Interviewer: The starting design is a 64-residue minibinder against a histidine kinase from a Verrucomicrobiota bacterium, possibly a single domain of it.

Target: MPADLELLSSTDRPPLLGISTAELLAACRKVLEQLGYKVHHAPSHAEFLSRFAQIPYQIAMMEDVFDAASALENRALISLQLMPMSQRPHAVSFLLGRSFQTLNPMQAFQQSVHAVVNAADLDKLPQIVQNVTSDNDLFYNIFKDAQTRMAQGK

Starting binder: MKIRDEPDIPHLMAIVKLSKQYKKNGKTFKEFKSALRNEMGYIDSVIDFIRAVLKLIDPDDWYN

Co-folded model of the target and the binder:
Amino acid sequence: MPADLELLSSTDRPPLLGISTAELLAACRKVLEQLGYKVHHAPSHAEFLSRFAQIPYQIAMMEDVFDAASALENRALISLQLMPMSQRPHAVSFLLGRSFQTLNPMQAFQQSVHAVVNAADLDKLPQIVQNVTSDNDLFYNIFKDAQTRMAQGK
Amino acid sequence: MKIRDEPDIPHLMAIVKLSKQYKKNGKTFKEFKSALRNEMGYIDSVIDFIRAVLKLIDPDDWYN
């Protein structure tokens, strides 16, 4: 049985950048282009959310203060944090900021994102993107298996 | 603190890393469950689900 590559999702699902700091945008775009992505960018919260609703992006990469005075005013981030998994089953979220410890799991937990990255660590971003997206793909099977076991009282 | 009565995949990915840090640092799973409850806000039924996820990834008596 040919397993025709329904994995076209990894090649057909680009990253969406929500980054308003020009230097950070340029650096993140360069990293993702070097990984082979065709990068999309939204300049505002409304544009980000509109594109995200229309295209099944693999990656949502956002600055904590994207188009905002503070992260609490970043409506695009808040909307992603509140989306149920059925609304974003393919998207892996990365939050960039000056206050994060890169890959700190409690900070990622508190922000409800897959990973946090300090803006000083963009040299590590290629490996971070590859590892986190791979881990997310594996967790769906683990999540389903655990749900089945809990439903059976195991 | 926010009360969490549902798991989510990005949270589970962070929790897997946190559990490995506790185990490596000589902490007990009982101490980790206390953190899940008191620092992360999970109710006990979700903590049971989280334990099931952790044991699927690493079948180790530490999680018992």

How does it sit?

Designer: Its first helix lies across a largely hydrophobic surface, touching target residues P105, M106, F109, H114, F139 and F143. Its third helix meets the target around A146 and M150, and binder D8 forms a salt bridge with target R88. Any residue numbered above 64 is the target's. Every effect here rests on a computed assessment of the interface in a predicted structure, and nothing is measured.

Interviewer: Each round mutates the template, the best design so far. What does L12→R do? This first-helix leucine rests against target F139 and F143.

Designer: Predicted affinity is much lower. Arginine keeps F143 but loses F139, and the D8 salt bridge goes too. A charged group probably suits this aromatic patch poorly.

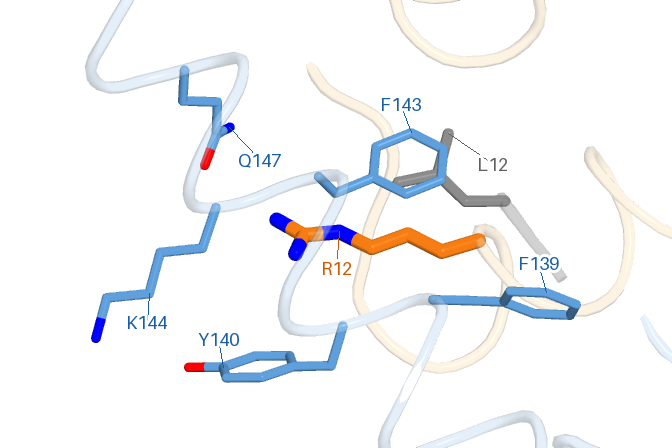
L12→R near target F139, Y140 and F143, with the old side chain gray, the new one orange and target residues blue. The close-ups each come from a single predicted structure, whose polar contacts are dashed; a bond that most other predictions lack is treated as absent in the text.

Interviewer: Next come E39→K and Y42→W together. E39, in the second helix, grazes target M106, while Y42, in a loop, lies against F109.

Designer: The pair is expected to give a far weaker binder. The model cannot place this design reliably, so there are no new contacts to interpret, and neither mutation can be singled out.

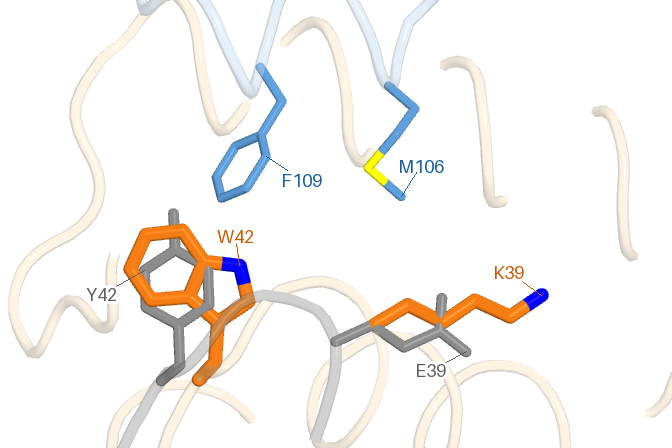
Y42→W and E39→K, with target M106 and F109.

Interviewer: What about R4→F? That arginine, in the opening loop, also leans on target F109.

Designer: The design is predicted to bind much more weakly. Phenylalanine still touches F109, and P10 gains S112, so the contacts don't explain the drop.

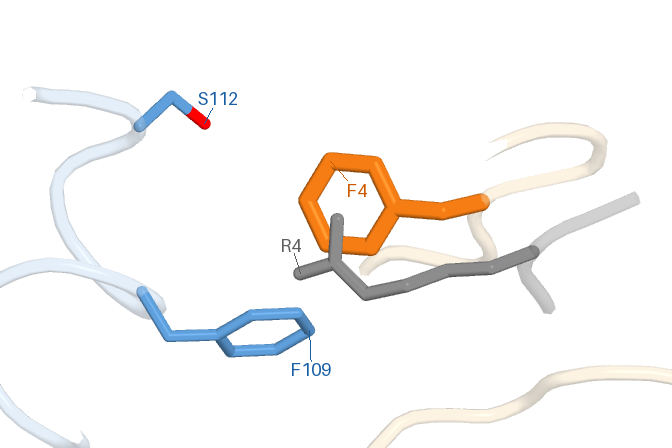
R4→F beside target F109 and S112.

Interviewer: And A52→F, where a third-helix alanine touches target M150?

Designer: Predicted affinity is clearly higher, and this becomes the template. The ring lies against target A146 and R149, probably covering surface that a methyl group cannot reach.

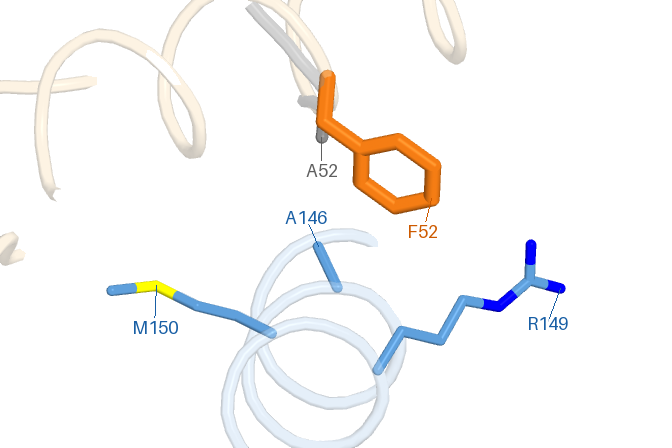
A52→F with target A146, R149 and M150.

Interviewer: V16→W enlarges a first-helix residue that contacts target F139. How does it fare?

Designer: Predicted affinity is about the same, so the template stays. Tryptophan still meets F139. Elsewhere, E6 gains a hydrogen bond to Q147, while H11 loses its bond to the F109 backbone and P7 and V53 lose packing. The bulk seems tolerated, with no net benefit.

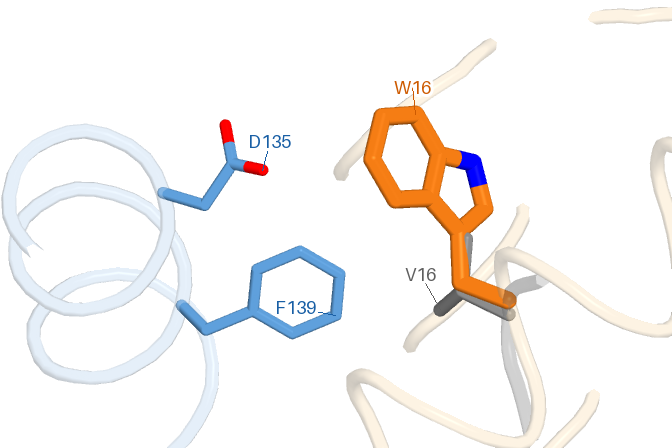
V16→W near target D135 and F139.

Interviewer: The next round pairs P7→V with D48→E. P7, in the opening loop, sits against target F143, and D48, in the third helix, has no lasting target contact.

Designer: This is expected to be a clearly stronger binder, and both mutations carry forward. Yet V7 only brushes F143, E48 only brushes M150, and L12 and V53 lose packing. The contacts don't account for the gain, and either mutation could be responsible.

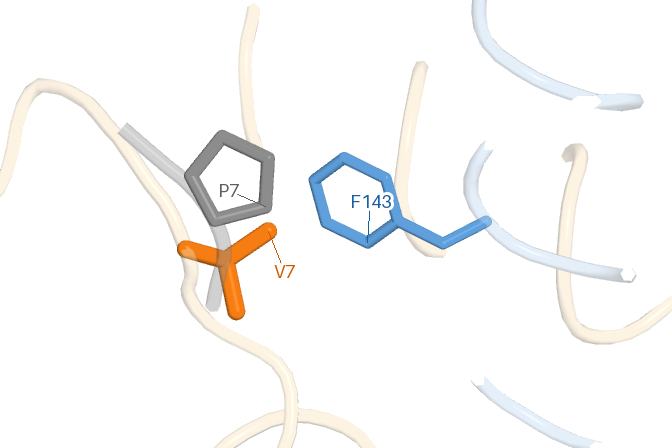
P7→V next to target F143.

Interviewer: What happens with A14→V? The alanine faces target P105 and F109 from the first helix.

Designer: Predicted affinity is far lower. Valine touches the same two residues, so the extra bulk finds no new partner. The space may be too tight, and valine's branching close to the backbone also suits a helix less well.

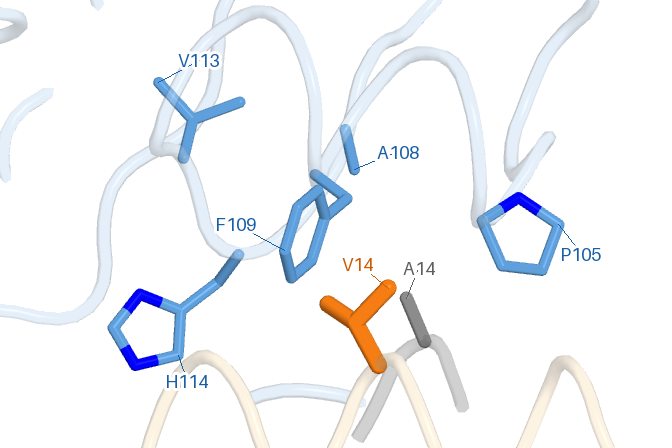
A14→V among target P105, A108, F109, V113 and H114.

Interviewer: Now take R4→L with M13→T. R4 touches target F109, and M13 reaches from the first helix to H114, D135, N136 and F139.

Designer: Together they are predicted to make it bind much more weakly. L4 moves to Q147 and M150, with a backbone hydrogen bond to Q147, while T13 only skims H114, N136 and F139. Threonine is probably too short to fill methionine's space, but the other replacement of R4 also fares badly, so the cause stays open.

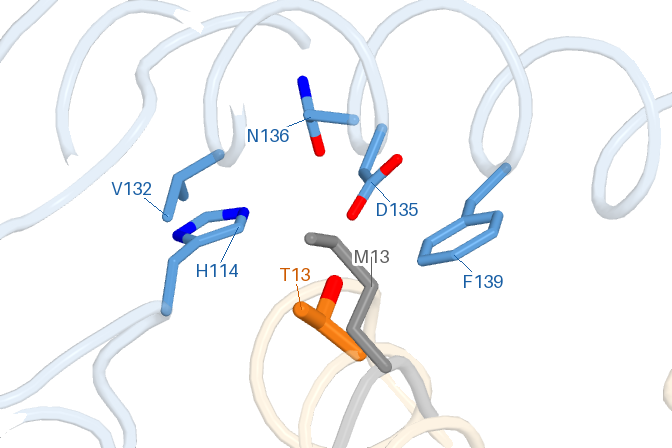
M13→T with target H114, V132, D135, N136 and F139.

Interviewer: What does Y42→D do on its own, given that the tyrosine rests on target F109?

Designer: The result is expected to be a much weaker binder. Aspartate makes no lasting target contact, and R4 also leaves F109, though E39 picks up M106 and Q110. A short, charged side chain probably cannot replace the tyrosine's cover over that ring.

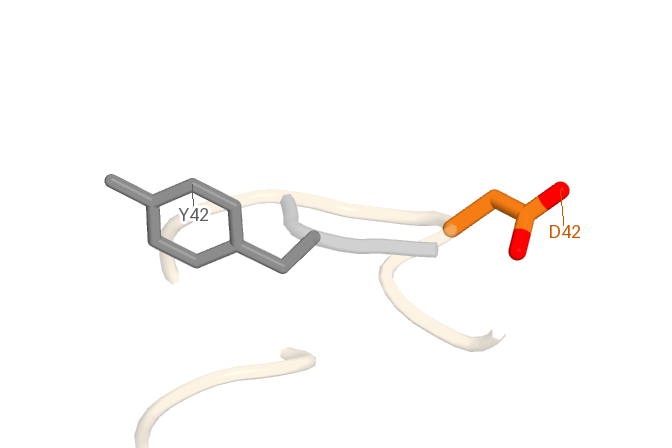
Y42→D, with the old binder laid onto the new pose and no target residue near enough to draw.

Interviewer: And I57→K? This loop isoleucine follows the third helix and contacts target F139 and I142.

Designer: The design is predicted to bind distinctly more tightly, making it the new template. K57 has no persistent target contact, but the third helix's contacts shift. E48 settles on M150, V53 meets A146, and F52 leaves A146 and forms a backbone hydrogen bond with R149. Although I9 and L56 lose some packing, a solvent-friendly lysine may let this helix seat better.

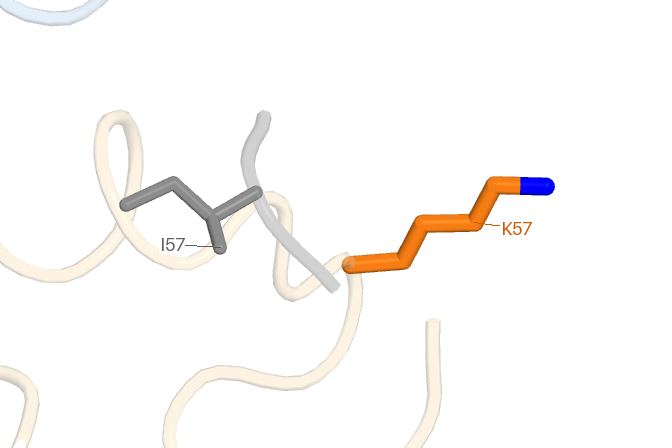
I57→K, with the old binder superposed on the new pose and no target residue close enough to show.

Interviewer: Then comes F52→I. By now the phenylalanine lies against target R149, M150 and K154, besides making that backbone bond.

Designer: Predicted affinity is essentially unchanged, and the template keeps F52. Isoleucine retains the bond and packs against A146, R149 and M150. This suggests the position needs hydrophobic bulk, though not necessarily a ring.

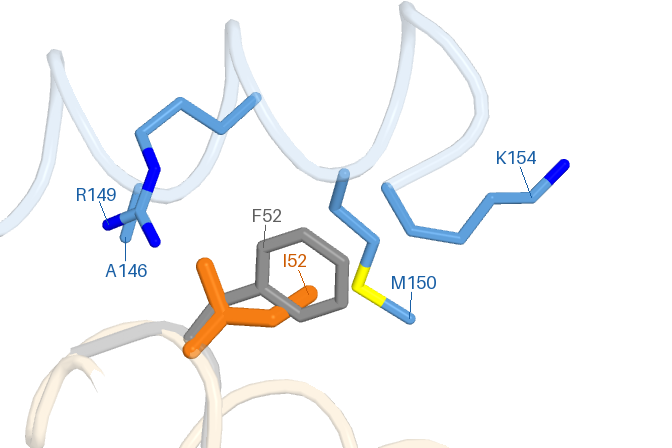
F52→I with target A146, R149, M150 and K154.

Interviewer: How about H11→M with Q21→W, both in the first helix? H11 nestles against target F109 and S112, hydrogen bonding to S112 and the F109 backbone. Q21 just grazes P105.

Designer: Predicted affinity is much lower. M11 keeps the packing but makes neither hydrogen bond, and W21 finds no steady partner. Losing those bonds is a plausible cause, though the tryptophan may contribute.

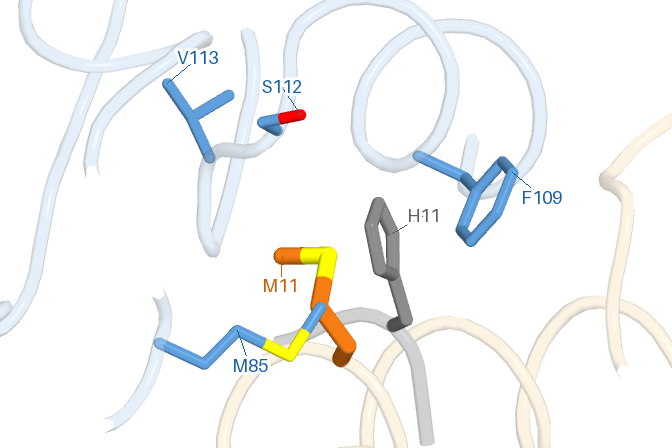
H11→M near target M85, F109, S112 and V113.

Interviewer: Another pair is A14→Y and V53→M. A14 touches target P105 and F109, and V53, in the third helix, touches A146.

Designer: It is predicted to bind far more weakly. Y14 adds M106 and M53 adds I142, but I15 loses F109, and L18 loses P105 and M106. Tyrosine may prop the first helix away from the target. That would fit the valine result at 14, although V53→M is not tested separately.

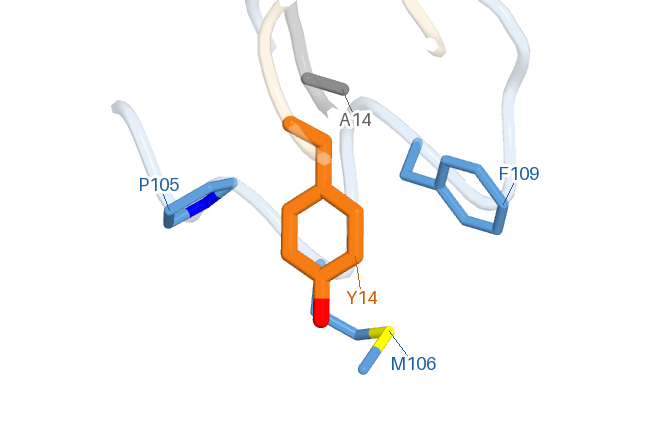
A14→Y with target P105, M106 and F109.

Interviewer: What about I9→T with F49→W? I9, in the first helix, contacts target F139, Y140 and F143. F49, in the third, contacts F143, A146, Q147 and M150.

Designer: This is expected to be a far weaker binder. T9 loses all three aromatic partners and touches M85 instead, while W49 keeps only F143 and M150. A small polar residue probably suits that aromatic cluster badly, but this round cannot separate the two effects.

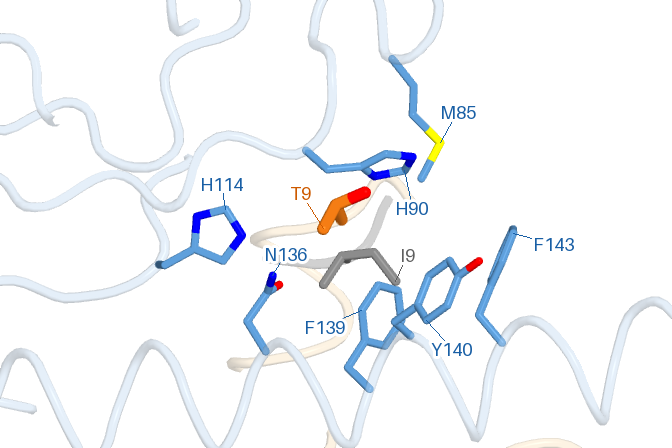
I9→T with target M85, H114, N136, F139, Y140 and F143.

Interviewer: And F49→W alone, starting from those same phenylalanine contacts?

Designer: Predicted affinity is again much lower, so the earlier drop need not come from I9→T. Tryptophan touches F143, A146 and M150 but loses Q147. The E48 and V53 contacts and the F52 backbone bond also disappear, suggesting that the larger ring unseats the third helix.

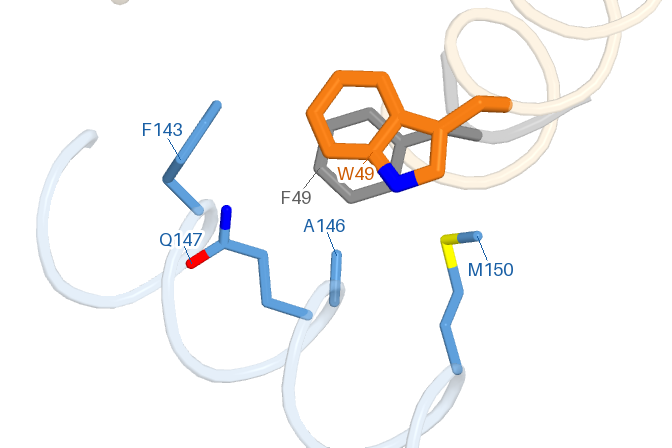
F49→W against target F143, A146, Q147 and M150.

Interviewer: Consider D8→E with P10→D. D8, in the opening loop, touches target M85 and pairs with R88. P10, early in the first helix, rests on H114.

Designer: The design is predicted to bind much more weakly. E8 stays on M85 and hydrogen bonds to its backbone, but the salt bridge is gone. D10 still touches H114, while the third helix loses several contacts. The cost could come from the missing bridge, the loss of proline's rigidity, or both.

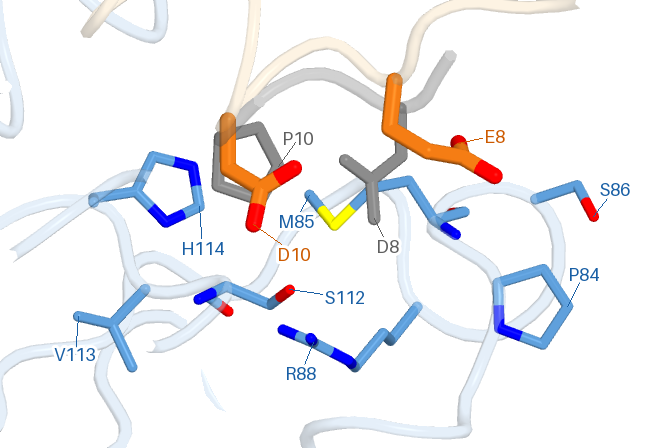
P10→D and D8→E with target M85, R88, S112, V113 and H114.

Interviewer: Which design comes out best overall?

Designer: The one carrying A52→F, P7→V, D48→E and I57→K. Its interface is modelled with confidence, and its predicted affinity is far higher than the starting design's.

Final binder: MKIRDEVDIPHLMAIVKLSKQYKKNGKTFKEFKSALRNEMGYIDSVIEFIRFVLKLKDPDDWYN

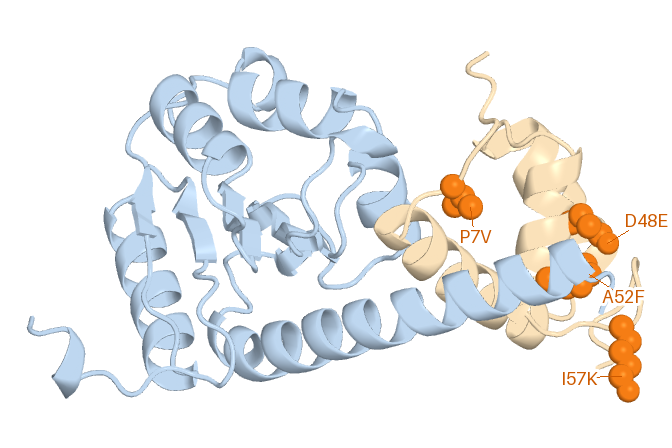
The final complex, with the target pale blue, the binder pale orange and side chains that differ from the start as orange spheres.

Interviewer: So what does this target want from a binder?

Designer: The predictions favor a closely fitted hydrophobic core. Single mutations support keeping leucine at 12 against target F139, alanine at 14 against P105 and F109, and phenylalanine at 49 between F143 and M150. They also support R4 and Y42 beside F109. Paired mutations suggest, less firmly, keeping I9 in the aromatic cluster, M13 for its reach, H11 for its hydrogen bonds, and P10 alongside the D8 salt bridge to R88.

The room for predicted gains lies mainly in and around the third helix, with a sizeable hydrophobic residue at 52 and lysine at 57, off the target surface. V7 and E48 are favored as a pair. Avoid charge at 12 or 42 and extra bulk at 14 or 49, and be wary of judging a mutation by its own contacts, since its neighbors can gain or lose theirs too.